The starting design was a 74-residue helical minibinder against a PbsX family transcriptional regulator from Bacteroidales.

Target: MNERINEKIKFSVTRWDETAIEEEREQFPVKKAHVEYELTGNLKGKAYVEYLLDYVNENRNDGHLSTANVLGFLVFEGEYKGEKCSFVASEQGLFDKGQLECPGKIIRGTGYFTDKKGQYSYAFEEEESYILLELN

Starting binder: MKSYADELIEELSKLKTTEFKEIYDFFMKYKGKLDDNDEKKLIKYFRQRYAGNPILAFFLVRALRKFMRKYGKQ

Predicted structure:
């Protein structure tokens, strides 16, 4: 009955605020980030993400060379194909070698997402950033 | 000898929070004026200024590269 649906959703970061959870700790300084995305396309609206960031290999001269474990919850509020909806997802991933891989799993939602399950990943093309969304 | 990148960096260095709309608005003041050398300076600035926030730096560099492809001098 329900087919798998694949959506390629363009997004832009609109806000990224990081703060230290434990300042001056010598080992395992975990940071948190409040992040906001704007999504356009079939899934359009705003996403709010709270990340925890565990920096495994920090390069103070060039963060591009740093490695971080990423964990977070994403809340989406907006519309799917014109219908008002929202959802909460969990994300777990890695920033390494200048690339972010942070797949997400939709936990629960409203509207279209009341009974929908799904997952997503991030894809970064030269000019655009996408959420590759799988719905079932 | 102050480049357009040096002028933009001075403006960006005064920001206290990272609102991408504000950063993009600053980029737009230099629509058509930033060349490849300016872009290299700005990438270096973001990676150094935000070395403690590498994922933020990653997205800032992506925003700059997108701006440069659409609105760069060349």
């Amino acid at each position: 009955m329900n087919e798998r649906i694949n959506e390629k959703i363009k997004f832009s970061v609109t806000r990224w605020d990081e703060t230290a959870i434990e300042e001056e700790r010598e080992q395992f300084p975990v940071k948190k980030a409040h992040v906001e995305y704007e999504l356009t396309g079939n899934l359009k609206g705003k996403a709010y993400v709270e990340y925890l960031l565990d920096y495994v290999n920090e390069n103070r001269n060039d963060g591009h060379l740093s490695t971080a474990n990423v964990l977070g919850f994403l809340v989406f509020e907006g519309e799917y194909k014109g219908e008002k909806c929202s959802f909460v997802a969990s994300e777990q991933g890695l920033f390494d070698k200048g690339q972010l891989e942070c797949p997400g799993k939709i936990i629960r939602g409203t509207g279209y997402f009341t009974d929908k399950k799904g997952q997503y990943s991030y894809a970064f093309e030269e000019e655009e950033s996408y959420i590759l969304l799988e719905l079932n | 000898m102050k480049s357009y990148a040096d002028e933009l960096i001075e403006e960006l260095s005064k920001l206290k929070t990272t609102e991408f709309k504000e950063i993009y608005d600053f980029f737009m003041k230099y629509k058509g004026k930033l060349d490849d050398n300016d872009e290299k300076k700005l990438i270096k600035y973001f990676r150094q200024r935000y070395a403690g926030n590498p994922i933020l730096a990653f997205f800032l560099v992506r925003a700059l590269r997108k701006f440069m492809r659409k609105y760069g001098k060349q």

The binder's fourth helix lay across the target's strands, setting Ile55, Leu56, Phe58 and Phe59 against a hydrophobic patch that included target Trp16, Phe95 and Phe124. Further along, binder Arg62, Lys66 and Arg69 met the target's acidic stretch from Glu125 to Glu128. On the flanks, binder Phe20 lay along target Val13 and Thr14, and binder Arg47 rested against target His64.

All structures and binding changes here were computed by a model that rated each variant's interface, and none was measured. Each candidate was built on and compared with the reference, the best design up to that point.

## Candidate 1: Ile55Tyr/Phe59Asp

In the binder's fourth helix, Ile55 touched target Trp16 and Phe95, while Phe59 sat among target Phe11, Val13, Trp16, Leu100 and Phe124. With both replaced, predicted binding was far weaker. The model could not place the binder reliably. Burying a charge in that hydrophobic pocket was probably costly, though the bulkier tyrosine may have contributed.

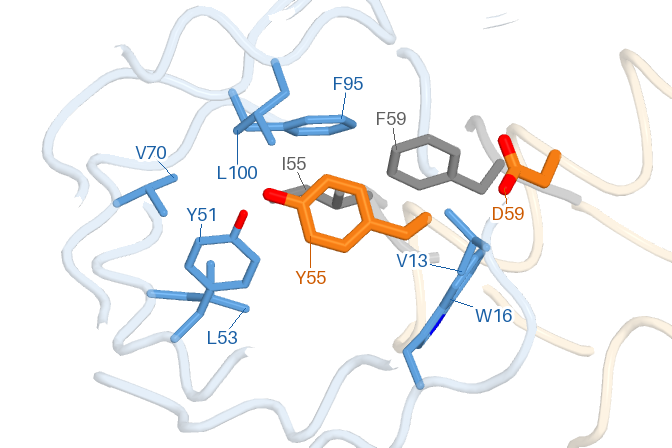
Ile55Tyr/Phe59Asp near target Trp16, Phe95 and Leu100, with old side chains gray, new ones orange and target residues blue. These views use one predicted model apiece and draw its polar contacts as dashes; only those that persist from model to model count as bonds in the text.

## Candidate 2: Arg62Leu

Binder Arg62 lay against target Phe124 and hydrogen-bonded to Ser129 and the backbone of Glu125 and Glu128. Leucine was predicted to be tolerated, and the reference stayed. It kept the Phe124 contact without the hydrogen bonds, while binder Arg65 and Lys66 settled against the nearby glutamates. Nonpolar contact apparently sufficed here.

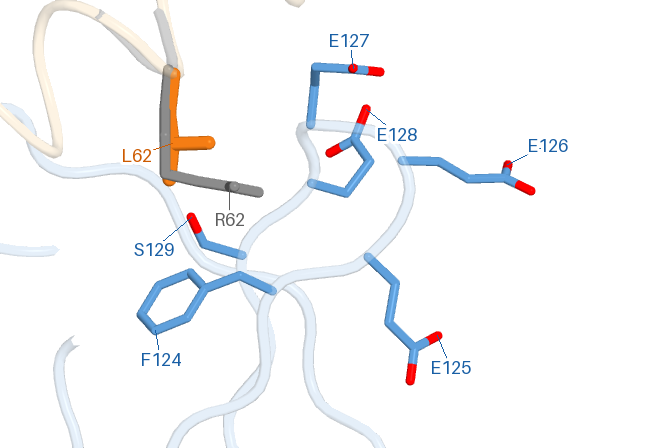
Arg62Leu beside target residues Phe124 to Ser129.

## Candidate 3: Phe59Ser

This replacement removed only the binder ring that sat between target Phe11, Val13, Trp16, Leu100 and Phe124. The candidate scored far below the reference. No dependable binding arrangement emerged. Serine is small and uncharged, so leaving the pocket unfilled seemed enough to undo the interface.

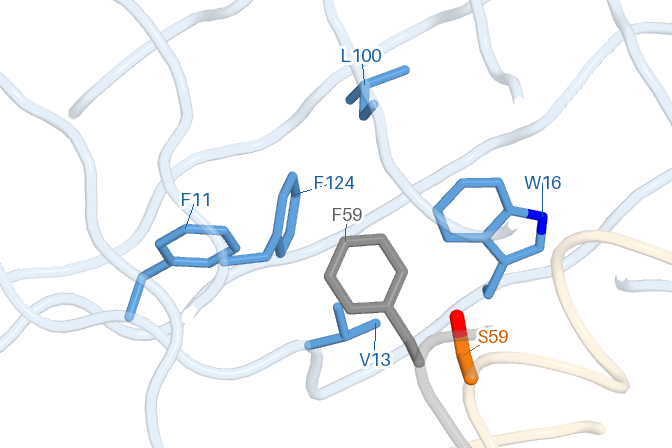
Phe59Ser among target Phe11, Val13, Trp16, Leu100 and Phe124.

## Candidate 4: Arg62Glu/Arg69Met

Binder Arg62 touched target Phe124 and hydrogen-bonded to the stretch after it, and Arg69 formed salt bridges with target Glu126 and Glu127. The predicted effect was negative. The binder's placement became uncertain. Removing positive charges and adding a negative one beside a run of glutamates plausibly caused repulsion, but the replacements' separate effects were unknown.

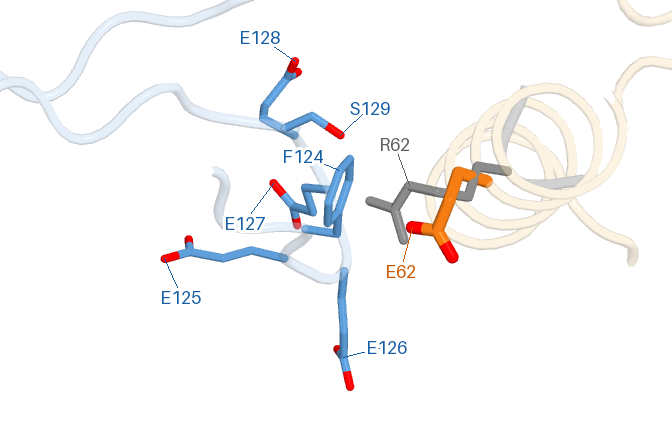
Arg62Glu beside target Phe124 and Glu125 to Glu128.

## Candidate 5: Leu56Ile

Binder Leu56, early in the fourth helix, leaned on target Trp16. Predicted binding was about the same with isoleucine, which was not kept. The new side chain still met Trp16 and also reached target Glu18. Similar size and hydrophobicity probably made the two interchangeable.

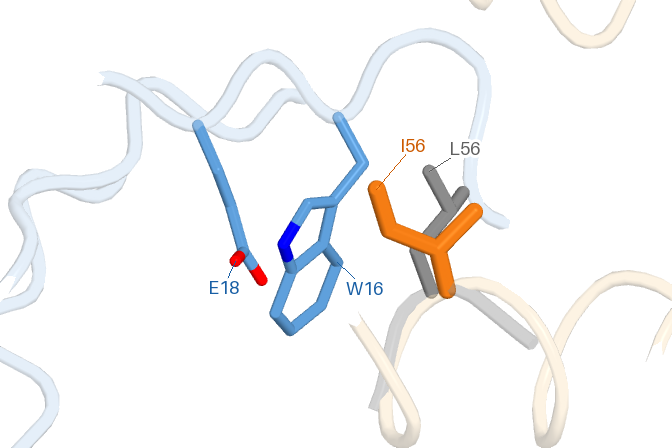
Leu56Ile next to target Trp16 and Glu18.

## Candidate 6: Pro54Ala

Binder Pro54 opened the fourth helix, touching target Tyr55, Gly63, Ser66 and Phe95. Alanine was predicted to be advantageous, and this candidate became the reference. Ala54 stayed against Gly63 and Phe95 and made a backbone hydrogen bond to Tyr55, likely because alanine has the amide hydrogen that proline lacks. Binder Arg47 also gained contact with target Asp62 and a backbone hydrogen bond with Gly63, suggesting a closer fit.

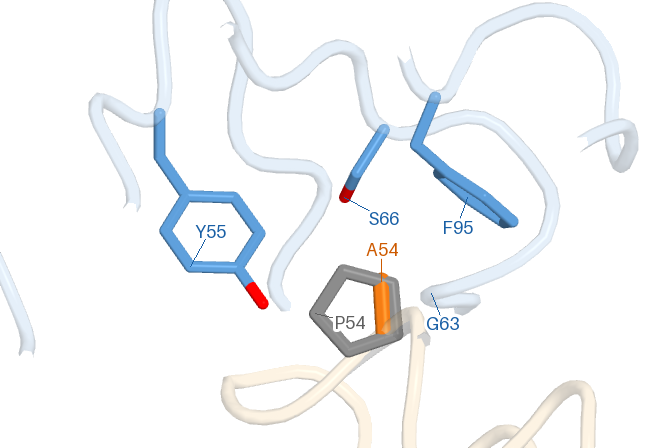
Pro54Ala among target Tyr55, Gly63, Ser66 and Phe95.

## Candidate 7: Phe20Met/Asn53Ser

Phe20, in the binder's second helix, lay on target Val13 and Thr14 and shared a backbone hydrogen bond with Thr14. Binder loop residue Asn53 touched target Glu18. The pair scored level with the reference and was not adopted. Methionine preserved the phenylalanine's contacts, suggesting that a ring was unnecessary, while serine only grazed target Glu18 and Tyr55.

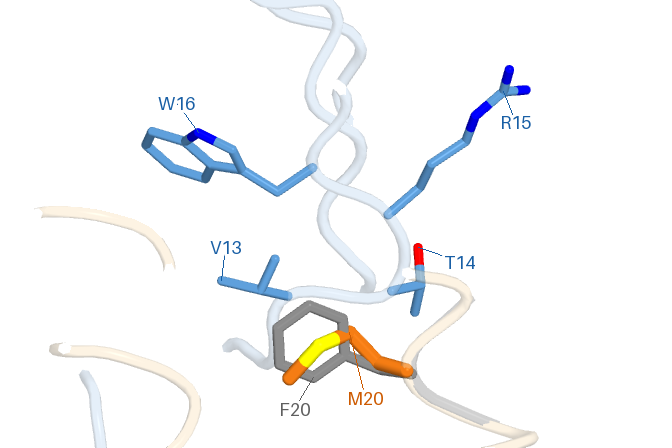
Phe20Met along target Val13, Thr14, Arg15 and Trp16.

## Candidate 8: Gln48Lys/Arg62Leu

Gln48, in the binder's third helix, hardly reached target Arg60 and Asn61, while Arg62 had its Phe124 contact and neighboring hydrogen bonds. The predicted effect was neutral, leaving the reference in place. Lys48 remained peripheral, probably too distant to matter, and Leu62 again kept only the contact with target Phe124.

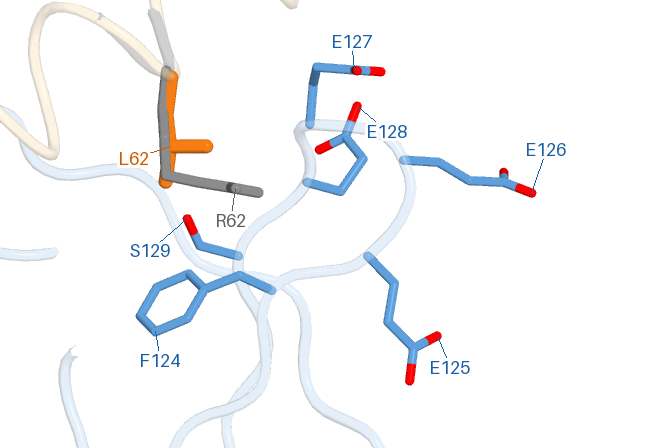
Arg62Leu with the target stretch from Phe124 to Ser129.

## Candidate 9: Phe20Met/Phe58Ile

Binder Phe20 lay along target Val13 and Thr14, and Phe58, in the fourth helix, touched target Phe95, Gly98 and Phe124. Together the replacements were predicted to be severely damaging. Met20 held the old contacts, but Ile58 lost Phe124 and met target Gly63 and His64 instead. Binder Arg47 lost its hold on target Asp62, Gly63 and His64. Since Met20 had been tolerated in candidate 7, the shorter, branched isoleucine was the likelier cause.

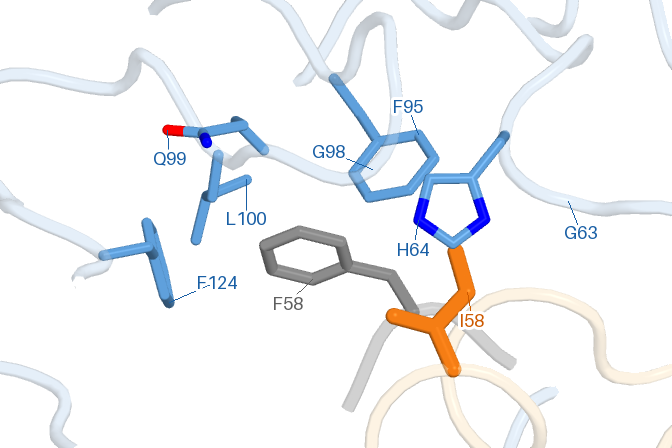
Phe58Ile near target Gly63, His64, Phe95, Gly98 and Phe124.

## Candidate 10: Phe20Tyr/Arg62Thr

Binder Phe20 contacted target Val13 and Thr14, and Arg62 lay on target Phe124 while hydrogen-bonding nearby. Predicted binding was weaker. Tyr20 kept Val13 but lost Thr14 and its backbone hydrogen bond, and Thr62 touched Glu127 instead of Phe124. Either loss could have mattered, and threonine may have been too short to reach the ring as leucine had.

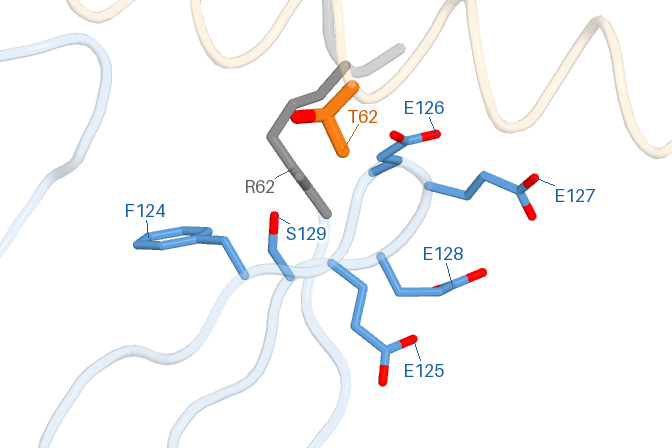
Arg62Thr near target Phe124 and Glu127.

## Candidate 11: Asn53Ser/Arg62Leu

Binder Asn53 rested against target Glu18, and Arg62 against target Phe124 and the residues following it. This combination scored above the reference and took its place. Ser53 now hydrogen-bonded to Glu18, Leu62 retained Phe124, and binder Lys66 gained contact with target Glu128. The serine's bond may have helped, but both replacements had appeared in neutral candidates, so neither could be credited alone.

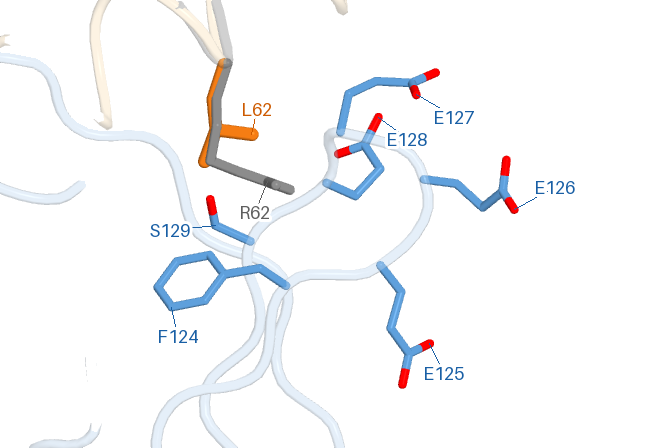
Arg62Leu alongside target Phe124, Glu128 and their neighbors.

## Candidate 12: Phe20Leu/Arg65Phe

Binder Phe20 sat on target Val13 and Thr14, and Arg65, in the fourth helix, lay against target Glu127. The predicted effect was strongly negative. The model found no convincing placement, so contacts offered no explanation. A nonpolar ring may have suited the acidic stretch poorly, or leucine may have fitted the strand badly.

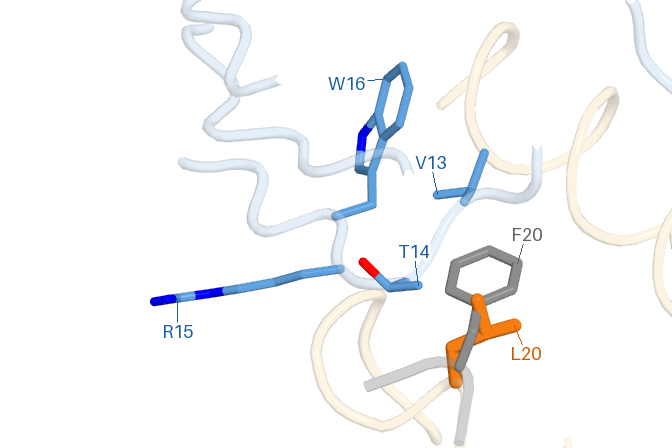
Phe20Leu beside target residues Val13 to Trp16.

## Candidate 13: Phe20Trp/Phe58Thr

Binder Phe20 met target Val13 and Thr14, while Phe58 spanned target Phe95, Gly98 and Phe124. Predicted binding was much weaker. Trp20 extended to target Arg15 but lost the backbone hydrogen bond to Thr14, and binder Glu19 lost its salt bridge with Arg15. Thr58 fell short of Phe124, and binder Phe59 left target Leu100. Crowding at one site and underfilling at the other could both have contributed.

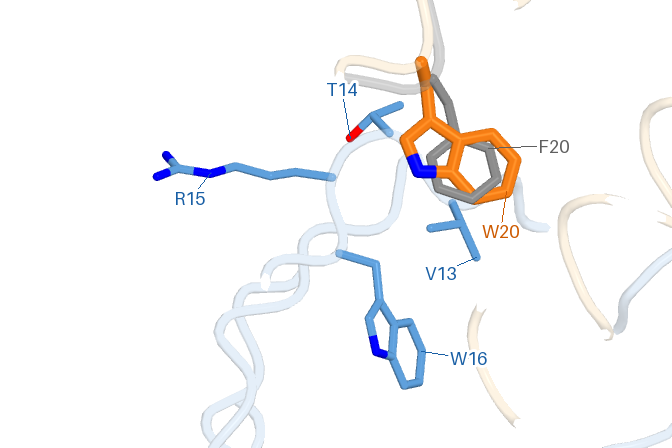
Phe20Trp near target Val13, Thr14 and Arg15.

## Candidate 14: Leu56Glu/Lys66Tyr

Binder Leu56 touched target Trp16, and Lys66, further along the same helix, formed a salt bridge with target Glu128. The pair was predicted to be damaging. Glu56 still met Trp16, and Tyr66 lay against Glu127 and Glu128 with no salt bridge. Losing that charge pairing, or putting an acid beside the tryptophan and near target Glu18, might explain the drop.

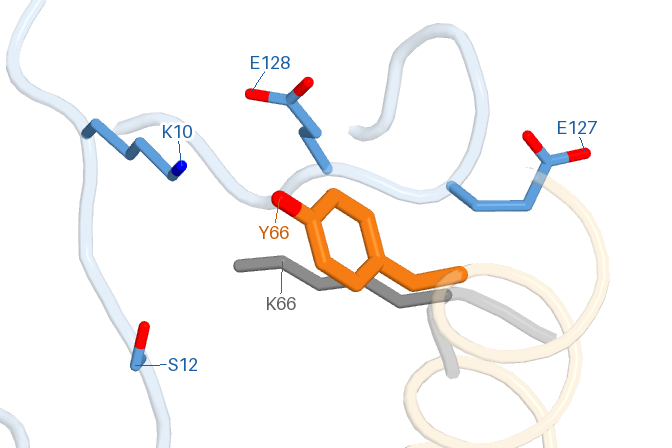
Lys66Tyr near target Glu127 and Glu128.

## Candidate 15: Phe20Met/Ile43Glu

Binder Phe20 lay on target Val13 and Thr14, whereas Ile43, in the third helix, had no consistent contact with the target. Predicted binding was stronger, making this the new reference. Met20 preserved the old contacts, and Glu43 also stayed clear of the target. Elsewhere, binder Arg47 gained a salt bridge with target Asp62, and Ser53 and Ala54 nestled against target Glu18 and Tyr55. Glu43, one turn from Arg47, might have helped orient it, but was never tested alone.

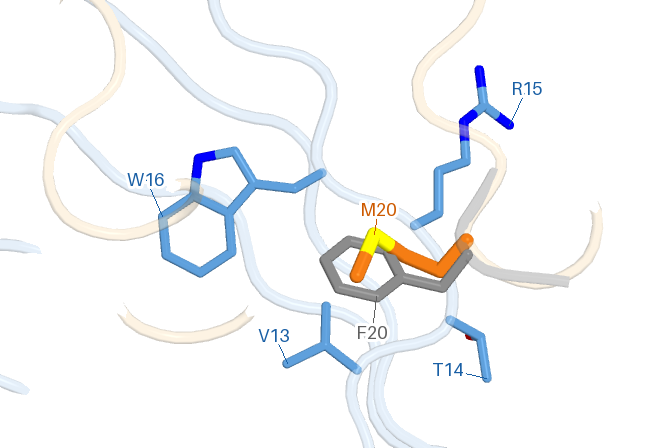
Phe20Met with target Val13, Thr14, Arg15 and Trp16.

## Candidate 16: Ala57His/Arg65Asn

In the binder's fourth helix, Ala57 just brushed target His64, and Arg65 touched target Glu127. The candidate scored well below the reference, by a large margin. His57 pressed against His64, while binder Arg47 lost that contact, its salt bridge with Asp62 and its backbone bond with Gly63. The larger histidine may have displaced Arg47. Asn65 still touched Glu127, although its missing charge could also have counted.

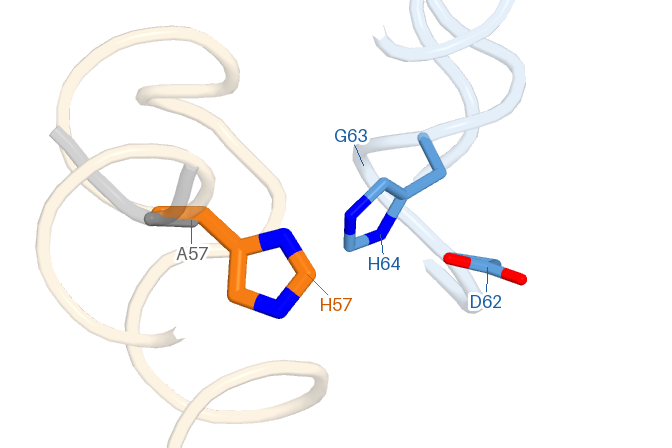
Ala57His beside target Asp62, Gly63 and His64.

## Candidate 17: Arg47Asp/Phe58Tyr

Binder Arg47 engaged target Asp62, Gly63 and His64, and Phe58 touched target Phe95, Gly98 and Phe124. The predicted effect was negative and large. Asp47 put a like charge beside Asp62 and lost Gly63 and His64. Tyr58 hydrogen-bonded to the Gly98 backbone but lost Phe124, and binder Phe59 lost target Phe11. Both repulsion and a disturbed hydrophobic core were plausible causes.

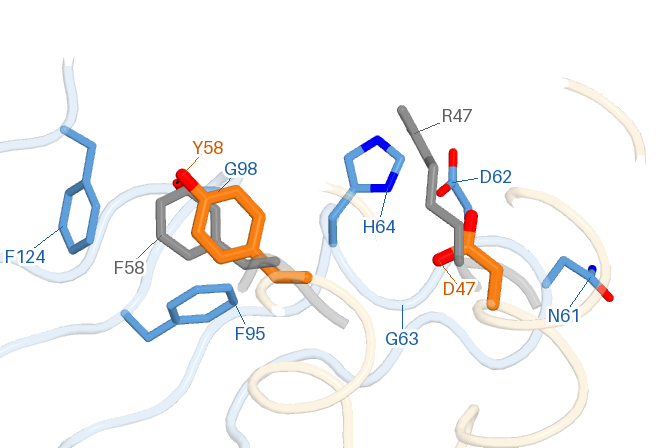
Arg47Asp/Phe58Tyr near target Asp62, His64, Phe95, Gly98 and Phe124.

## The resulting design

Candidate 15 was the best overall, carrying Phe20Met/Ile43Glu/Asn53Ser/Pro54Ala/Arg62Leu. Its interface was confidently modelled, and its predicted binding was far stronger than the starting design's.

Final binder: MKSYADELIEELSKLKTTEMKEIYDFFMKYKGKLDDNDEKKLEKYFRQRYAGSAILAFFLVLALRKFMRKYGKQ

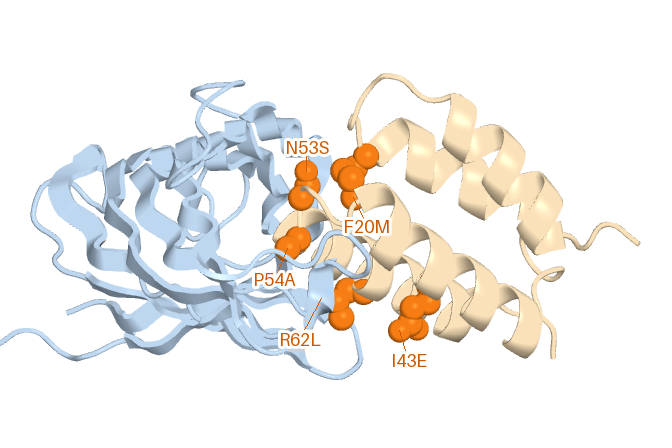
The final complex, with the target pale blue, the binder pale orange and side chains that differ from the start as orange spheres.

## What the predictions favored

The predictions favored a hydrophobic center built on binder Phe59, filling the pocket around target Trp16, and Phe58, reaching from target Phe95 to Phe124. Serine alone at 59 was severely damaging. Every replacement at 58 lost Phe124 and scored far lower, although each came with a second change. Aliphatic residues at binder positions 55 and 56 completed the cover over Trp16.

Around this center, the favored binder had alanine at 54 with its backbone free to bond to target Tyr55, a small residue at 57 and arginine at 47 facing target Asp62. Serine at 53 with leucine at 62 helped as a pair. Position 20 accepted phenylalanine or methionine, both preserving the backbone bond with target Thr14, and methionine helped in combination with Glu43.

Near the target's glutamates, the predictions favored keeping binder Arg65, Lys66 and Arg69, though the evidence came only from paired replacements. They argued against acids facing target Asp62 or those glutamates, added bulk beside target His64, and small or polar side chains in place of the central phenylalanines.